Side-chain replacements in an antibody Fv directed at a CENP-V/GFA protein

The target is a CENP-V/GFA domain-containing protein from Pseudomonadota, with the sequence: MAITGGCLCGAVRFAIEAEAPIGVRQCWCRVCQRLGAGSGTVNAIFASEAVTVSGPLTDYVSTADSGSVMHRRFCARCGTPVFSEAEPRPHQIVVRAGTLDDPELAPPGAVIWTKSAPSWACFDPSLPLIEGQAPPAAS

The starting Fv, with heavy (HC) and light (LC) chains each numbered sequentially, is: VH: QVQLVQSGAEVKKPGSSVKVSCKASGGTYTYYYIHWVRQAPGQGLEWIGRIDINSGYTNYNQKFKGRATITADKSTSTAYMELSSLRSEDTAVYYCARGKGSSSTSLLYWGQGTLVTVSS VL: QIQLTQSPSSLSASVGDRVTITCSASSSISVLYWYQQKPGKAPKAWIYYTNKLESGVPSRFSGSGSGTDYTLTISSLQPEDFATYYCQQSYSLPLTFGGGTKVEIK

The predicted pose of the binder on its target:
Amino acid sequence: MAITGGCLCGAVRFAIEAEAPIGVRQCWCRVCQRLGAGSGTVNAIFASEAVTVSGPLTDYVSTADSGSVMHRRFCARCGTPVFSEAEPRPHQIVVRAGTLDDPELAPPGAVIWTKSAPSWACFDPSLPLIEGQAPPAAS
Amino acid sequence: QVQLVQSGAEVKKPGSSVKVSCKASGGTYTYYYIHWVRQAPGQGLEWIGRIDINSGYTNYNQKFKGRATITADKSTSTAYMELSSLRSEDTAVYYCARGKGSSSTSLLYWGQGTLVTVSS
Amino acid sequence: QIQLTQSPSSLSASVGDRVTITCSASSSISVLYWYQQKPGKAPKAWIYYTNKLESGVPSRFSGSGSGTDYTLTISSLQPEDFATYYCQQSYSLPLTFGGGTKVEIK
Repeated sequence: MAITGGCLCGAVRFAIEAEAPIGVRQCWCRVCQRLGAGSGTVNAIFASEAVTVSGPLTDYVSTADSGSVMHRRFCARCGTPVFSEAEPRPHQIVVRAGTLDDPELAPPGAVIWTKSAPSWACFDPSLPLIEGQAPPAAS
Repeated sequence: QVQLVQSGAEVKKPGSSVKVSCKASGGTYTYYYIHWVRQAPGQGLEWIGRIDINSGYTNYNQKFKGRATITADKSTSTAYMELSSLRSEDTAVYYCARGKGSSSTSLLYWGQGTLVTVSS
Repeated sequence: QIQLTQSPSSLSASVGDRVTITCSASSSISVLYWYQQKPGKAPKAWIYYTNKLESGVPSRFSGSGSGTDYTLTISSLQPEDFATYYCQQSYSLPLTFGGGTKVEIK
């Protein structure tokens, strides 16, 4: 079975050959706040091999504070953020949960970078709250 | 039906450079990597590097950094690999390859290979 | 970088034999890939995601493993299976291949 999704305008579509994400995290770092229009991003981790994409993607490349080269992919037509890729982990790709056709497939397992969240932010108190970066996802 | 077609065989002198091309056609994906892999006679496979054909962003095996240059022309869907300061141990078949998926690093589609012979 | 050690480097077996090829990674990886290469040809993708056969691969082939230890098995060797088999990891860059296992039919 394939997990499917796309951007707001429908020009970017993807399919993922997986039943579930490897892991899901809600991130409140300042980068994710800018990408998620204030509320951070919910990031679903999948194997890179499982993901196929069509449509007009643009790549924004930057260097994270850790020194890792990060690729942030978004729809060139409507600007929807779709993917994030870290060069030290080429086997994994992050999919923005809001782009999934069924967002129930990506419930967060943790909230990370809570120390950067504004005072008005709300977190699910039943989830692990991690002030900074979470450990790498297993597998 | 993705196809990768490479430029023809080359014979080079030590110290010179070679530039191999790889034209991709077919398929529906607009974001993908082209990888370069070589195989010396009787030897195994060795990854040289890759390029995102849309953005031009590259990664290199450190062994080849400084000698290998991978480029792309996205208007023609063509990647190029140039290897400089050639030595006899660079004699190999050079392959381009790409994955099934857009960000895949397993290699489903392979070019036919380009034999580069370095001899004096 | 992650190094892959294939064993054996070569083998000879009879038609009908069960053949097992191993690939050991220097550190834990999540999945492994296998390629078949015949003389004078480009490698062909053979097994992906450790245990899934590419289109057109006969069902006598199988893959298994996890962590650092992976295998490719041919349940009943056929004459057309003469080839060199390579494993590959994509867990981290640089991509690396095993040294290959040459399978010869007696």

All structures and binding effects described here are computed predictions rather than measurements.

The first candidate changes HC serine 103, which grazes target Ser48, Val51, Glu85 and Ile93, to asparagine. Its predicted affinity sinks far below that of its parent, the starting Fv. No reliable complex emerges, perhaps because room for a larger side chain is limited.

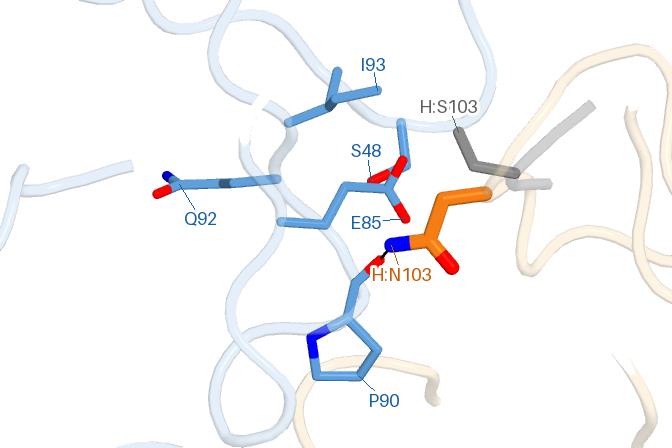
HC serine 103 (gray) to asparagine (orange), with target Ser48, Glu85 and Ile93 in blue. Dashes in these pictures mark polar contacts in a single prediction; the discussion ignores those that don't recur across predictions.

The next candidate combines HC tyrosine 29 to aspartate, HC tyrosine 57 to phenylalanine and LC serine 92 to threonine. HC Tyr29 rests on target Thr52, HC Tyr57 lies against target Val61 and His71 and hydrogen-bonds to Glu87, and LC Ser92 brushes target Pro90. The computed verdict is strongly detrimental. The binding mode is uncertain, and no single replacement can be blamed.

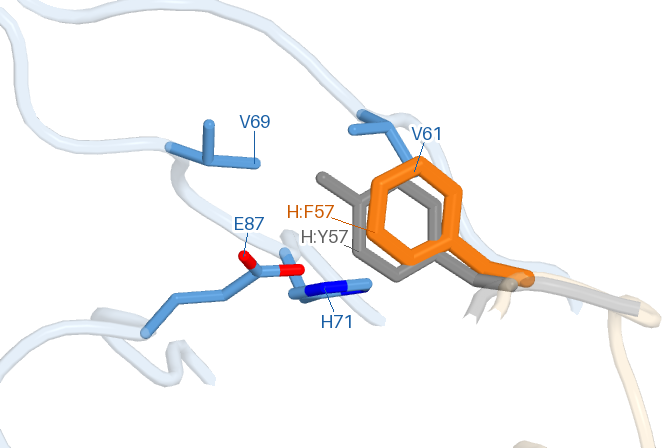
HC tyrosine 57 to phenylalanine, with target Val61, His71 and Glu87.

HC aspartate 52 to serine, serine 102 to glutamate and serine 104 to arginine come together. HC Asp52 forms a salt bridge with target Arg73, HC Ser102 hydrogen-bonds to the backbone of target Val51 and Val53, and HC Ser104 meets target Glu49. Binding is expected to be much looser than the parent's. No dependable pose results, possibly because the bridge is removed or the long side chains crowd CDR-H3.

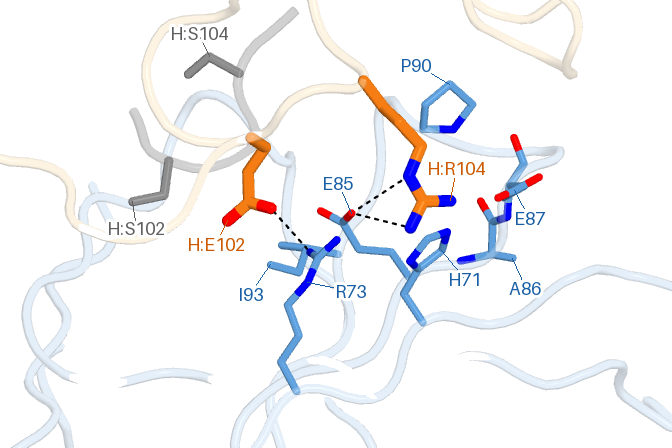
HC serine 102 to glutamate and serine 104 to arginine, with target Arg73, Glu85 and Glu87.

Another candidate joins HC tyrosine 29 to phenylalanine, LC serine 30 to aspartate and LC tyrosine 91 to aspartate. The old residues touch target Thr52, Ser139 and His91, respectively, with LC Tyr91 also making a backbone hydrogen bond. Against the target, it is predicted to perform far better, and it becomes the parent. HC Phe29 has no persistent contact, while both aspartates lie against target His91 and LC Asp30 hydrogen-bonds to it. Carboxylates plausibly suit this histidine, although no replacement is tested alone.

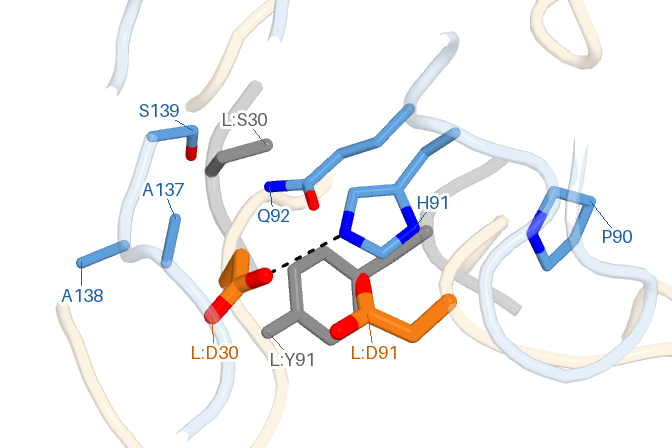
LC tyrosine 91 and serine 30, each to aspartate, with target Pro90, His91 and Ser139.

HC tyrosine 33 to proline is tried with HC serine 103 to threonine and LC aspartate 91 to glycine. In the parent, HC Tyr33 and Ser103 hydrogen-bond to target Arg73 and Glu85, respectively, and LC Asp91 touches target His91. Modelled affinity falls steeply. The complex is unresolved, and lost polar contacts or altered loop shapes could be responsible.

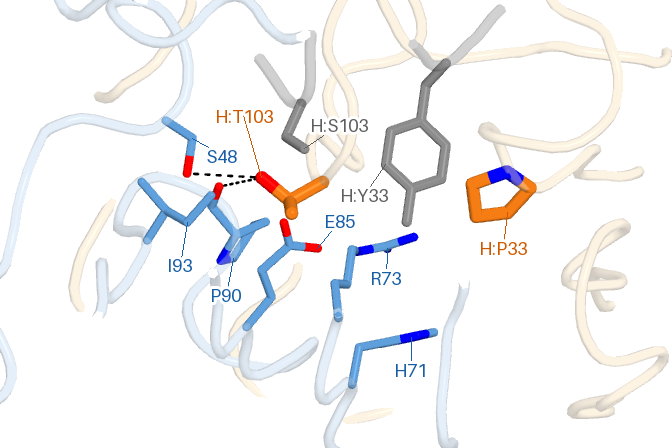
HC serine 103 to threonine and tyrosine 33 to proline, with target Arg73 and Glu85.

HC tyrosine 31, which lies against target Val53, Leu57 and Arg73, is changed to phenylalanine. The prediction rates this inconsequential, and the parent is kept. The ring retains those neighbours, suggesting that it matters more than the hydroxyl.

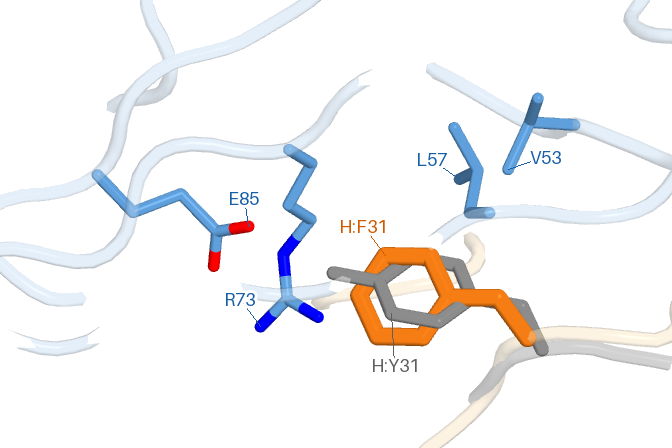
HC tyrosine 31 to phenylalanine, with target Val53, Leu57 and Arg73.

HC arginine 50 to histidine alters a CDR-H2 residue without a lasting target contact. Binding is predicted to be looser than the parent's. Histidine makes no lasting contact either, but the hydrogen bonds from HC Ser102 to target Val53 and HC Ser103 to target Glu85 give way to other contacts, so the effect is probably indirect.

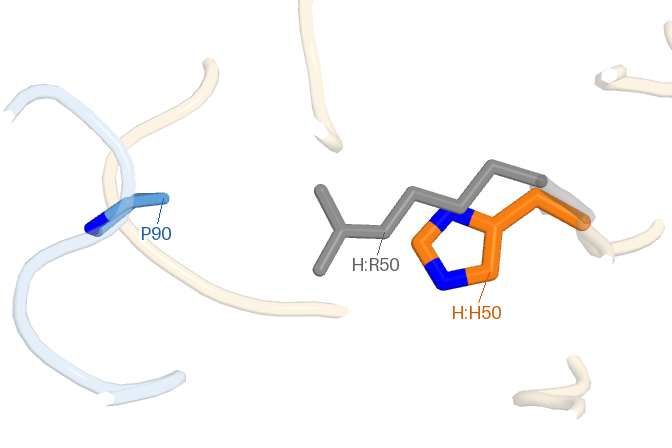
HC arginine 50 to histidine, with target Pro90.

LC serine 90, in CDR-L3, only skims target Pro90 and His91 and is changed to glycine. This candidate performs better in the model and becomes the parent. Glycine's contacts are equally faint, while HC Thr30 gains a hydrogen bond to the backbone of target Gly55. The local contacts do not explain the improvement.

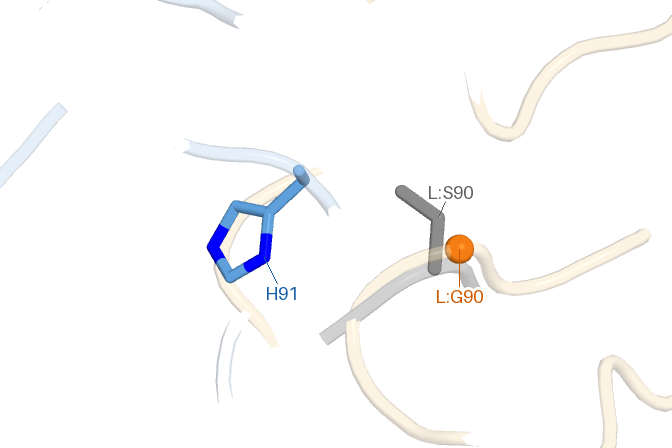
LC serine 90 to glycine, with target His91.

HC lysine 100 to glycine concerns a CDR-H3 residue that leans on target Glu49. Predicted affinity drops far below the parent's. No convincing pose is found; the lysine may both complement the acidic target residue and restrain the loop.

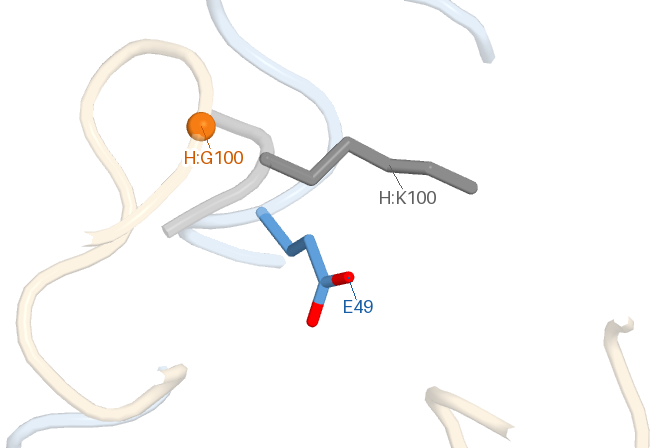
HC lysine 100 to glycine, with target Glu49.

HC serine 103 to asparagine is now combined with LC tyrosine 33 to histidine and LC aspartate 91 to tyrosine. HC Ser103 hydrogen-bonds to target Glu85 and LC Tyr33 to target Glu49, while LC Asp91 abuts target His91. The combination is computed to be highly detrimental. HC Asn103 keeps its bond, but target Glu49 loses those from LC Tyr33 and HC Ser106, and target His91 trades its bond with LC Asp30 for one with the LC Tyr91 backbone. These losses may jointly explain the decline.

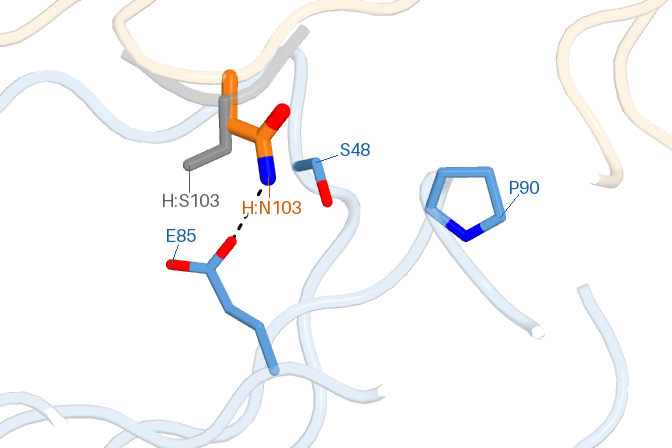
HC serine 103 to asparagine, with target Ser48, Glu85 and Pro90.

HC glycine 101, in light contact with target Ser48, Glu49, Val51 and Thr52, is changed to arginine. Much looser binding is expected. The Fv cannot be placed reliably, which suggests that arginine is too bulky for this close approach.

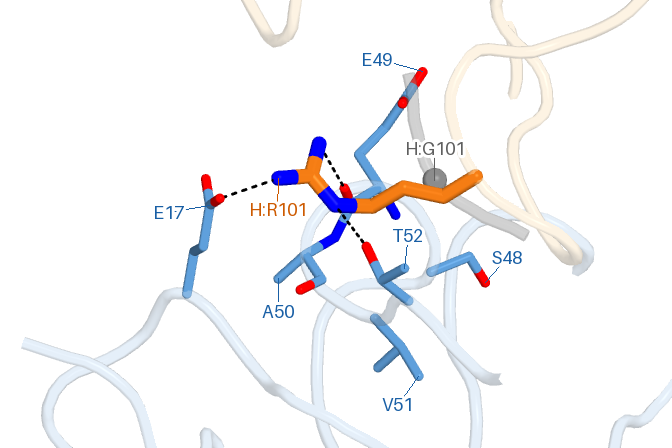
HC glycine 101 to arginine, with target Ser48, Glu49, Val51 and Thr52.

LC leucine 93 to tyrosine changes a side chain resting on target Pro90. The candidate is modelled to perform far worse than the parent. Tyrosine still meets the proline, but hydrogen bonds shift across the heavy chain, and HC Tyr57 loses its bond to target Glu87. The larger ring may displace the Fv.

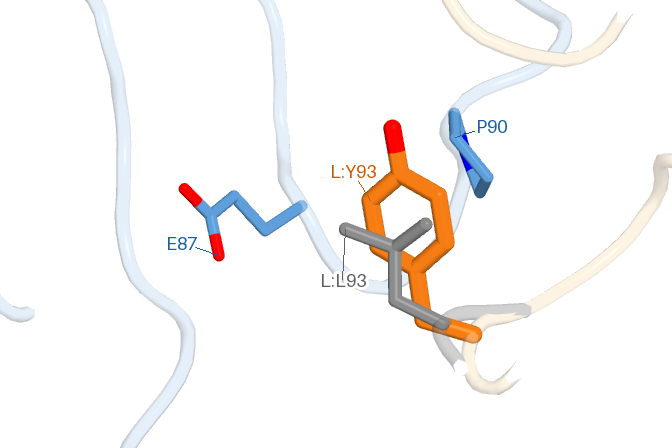
LC leucine 93 to tyrosine, with target Glu87 and Pro90.

HC phenylalanine 29, which in the current parent sits against target Thr52, is changed to serine. Computed affinity ends far below the parent's. Serine hydrogen-bonds to the backbone of target Val53, while HC Ser102 loses its hold on that residue. The new bond apparently cannot substitute for aromatic packing.

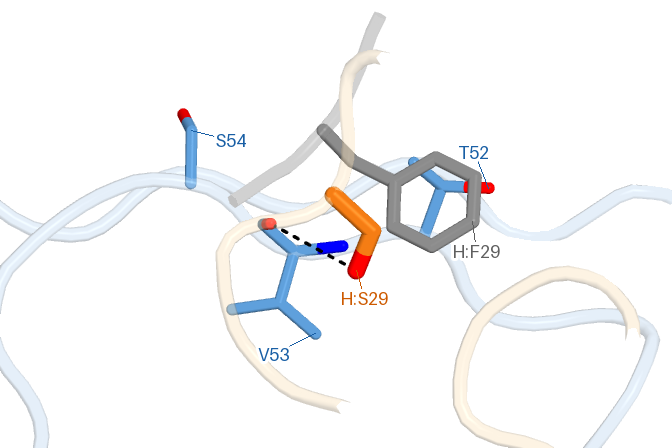
HC phenylalanine 29 to serine, with target Thr52, Val53 and Ser54.

HC phenylalanine 29 to asparagine accompanies HC serine 102 to leucine and LC aspartate 30 to asparagine. The old residues engage target Thr52, the Val51 and Val53 backbone, and His91, respectively. The predicted verdict is detrimental. HC Asn29 touches target Thr52 and bonds to the Val53 backbone, and HC Leu102 nestles among target Val51, Val53, Phe83 and Ile93. However, LC Asn30 leaves target His91, and hydrogen bonds to target Glu49 and Glu87 disappear, which may outweigh the added hydrophobic contact.

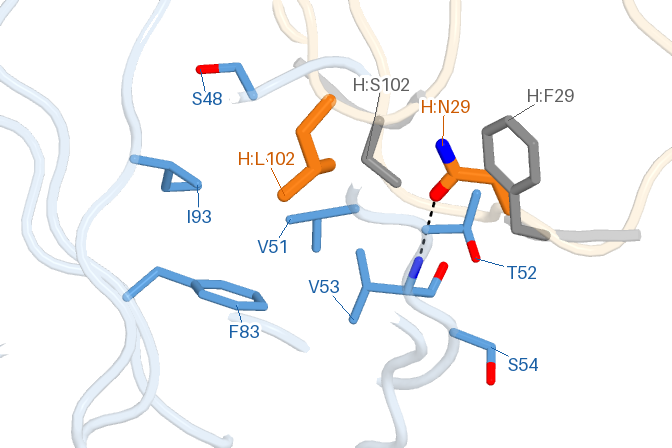
HC serine 102 to leucine and phenylalanine 29 to asparagine, with target Val51, Thr52, Val53 and Phe83.

HC asparagine 59, a hydrogen-bond partner of target Glu87, is changed to lysine. Modelled binding is far looser than the parent's. Lysine forms a salt bridge with that glutamate, but HC Tyr57 loses both its packing and its hydrogen bond there. The charge pair seems to cost more than it supplies.

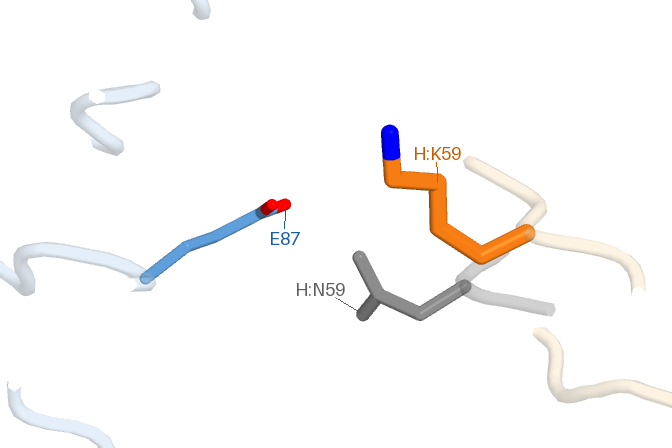
HC asparagine 59 to lysine, with target Glu87.

HC aspartate 52 to tyrosine replaces a residue that pairs with target Arg73 and lies near the like-charged target Asp59. The candidate is predicted to perform far worse. No trustworthy complex is obtained, suggesting that losing the salt bridge or adding bulk outweighs any relief of repulsion.

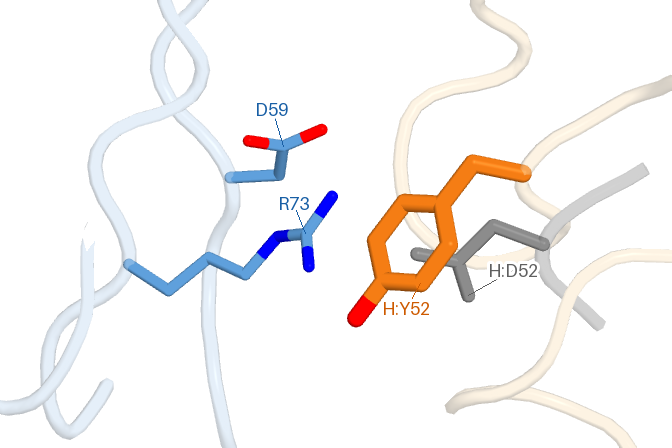
HC aspartate 52 to tyrosine, with target Asp59 and Arg73.

HC tyrosine 31 to arginine is combined with HC isoleucine 53 to leucine and HC leucine 108 to alanine. Of these, only HC Tyr31 consistently touches the target, at Val53 and Leu57. Expected affinity falls far beneath the parent's. HC Arg31 forms a salt bridge with target Glu85 but approaches target Arg73, and HC Tyr57 releases target Glu87. Repulsion between the arginines may contribute, although the other replacements cannot be excluded.

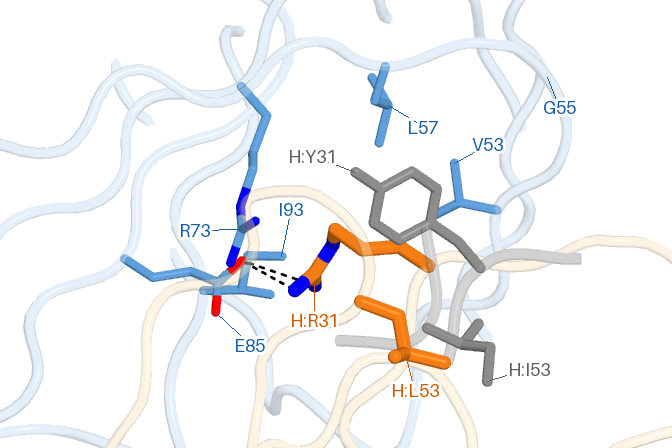
HC tyrosine 31 to arginine and isoleucine 53 to leucine, with target Leu57, Arg73 and Glu85.

The best candidate overall carries HC tyrosine 29 to phenylalanine, LC serine 30 to aspartate, LC serine 90 to glycine and LC tyrosine 91 to aspartate. Its interface is modelled with confidence, and its predicted binding is far better than that of the starting Fv.

Its sequence is: VH: QVQLVQSGAEVKKPGSSVKVSCKASGGTFTYYYIHWVRQAPGQGLEWIGRIDINSGYTNYNQKFKGRATITADKSTSTAYMELSSLRSEDTAVYYCARGKGSSSTSLLYWGQGTLVTVSS VL: QIQLTQSPSSLSASVGDRVTITCSASSSIDVLYWYQQKPGKAPKAWIYYTNKLESGVPSRFSGSGSGTDYTLTISSLQPEDFATYYCQQGDSLPLTFGGGTKVEIK

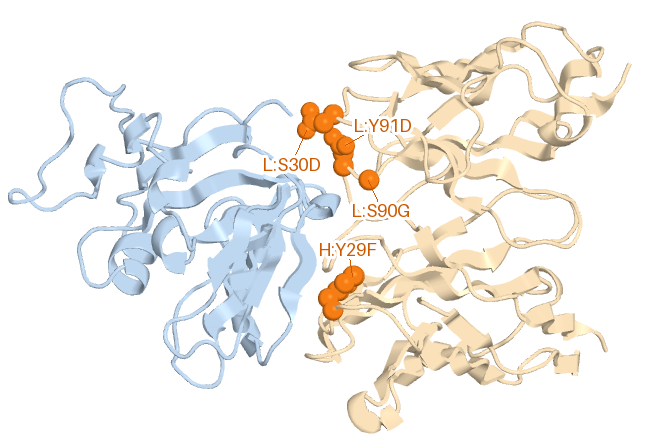
The whole final complex, with the target pale blue, the binder pale orange and side chains differing from the start as orange spheres.

The predictions favor a binder whose HC Thr30, Tyr31 and Ser102 hydrogen-bond to the target backbone between Val51 and Gly55, with aromatic rings at HC 29 and 31. Around this strand, they favor matched polar partners: HC Tyr33 and Asp52 for target Arg73, HC Tyr57 and Asn59 for target Glu87, HC Ser103 for target Glu85, and HC Lys100, HC Ser106 and LC Tyr33 for target Glu49. At the target's Pro90 and His91 loop, the preferred arrangement has aspartates at LC 30 and 91, supported only in combination, with glycine at LC 90 and leucine at LC 93.

The same predictions argue against larger side chains at HC 101 to 103, tyrosine at HC 52 or LC 93, and histidine in place of HC Arg50. They also disfavor a new salt bridge or hydrophobic contact when it comes at the expense of the existing hydrogen-bond network.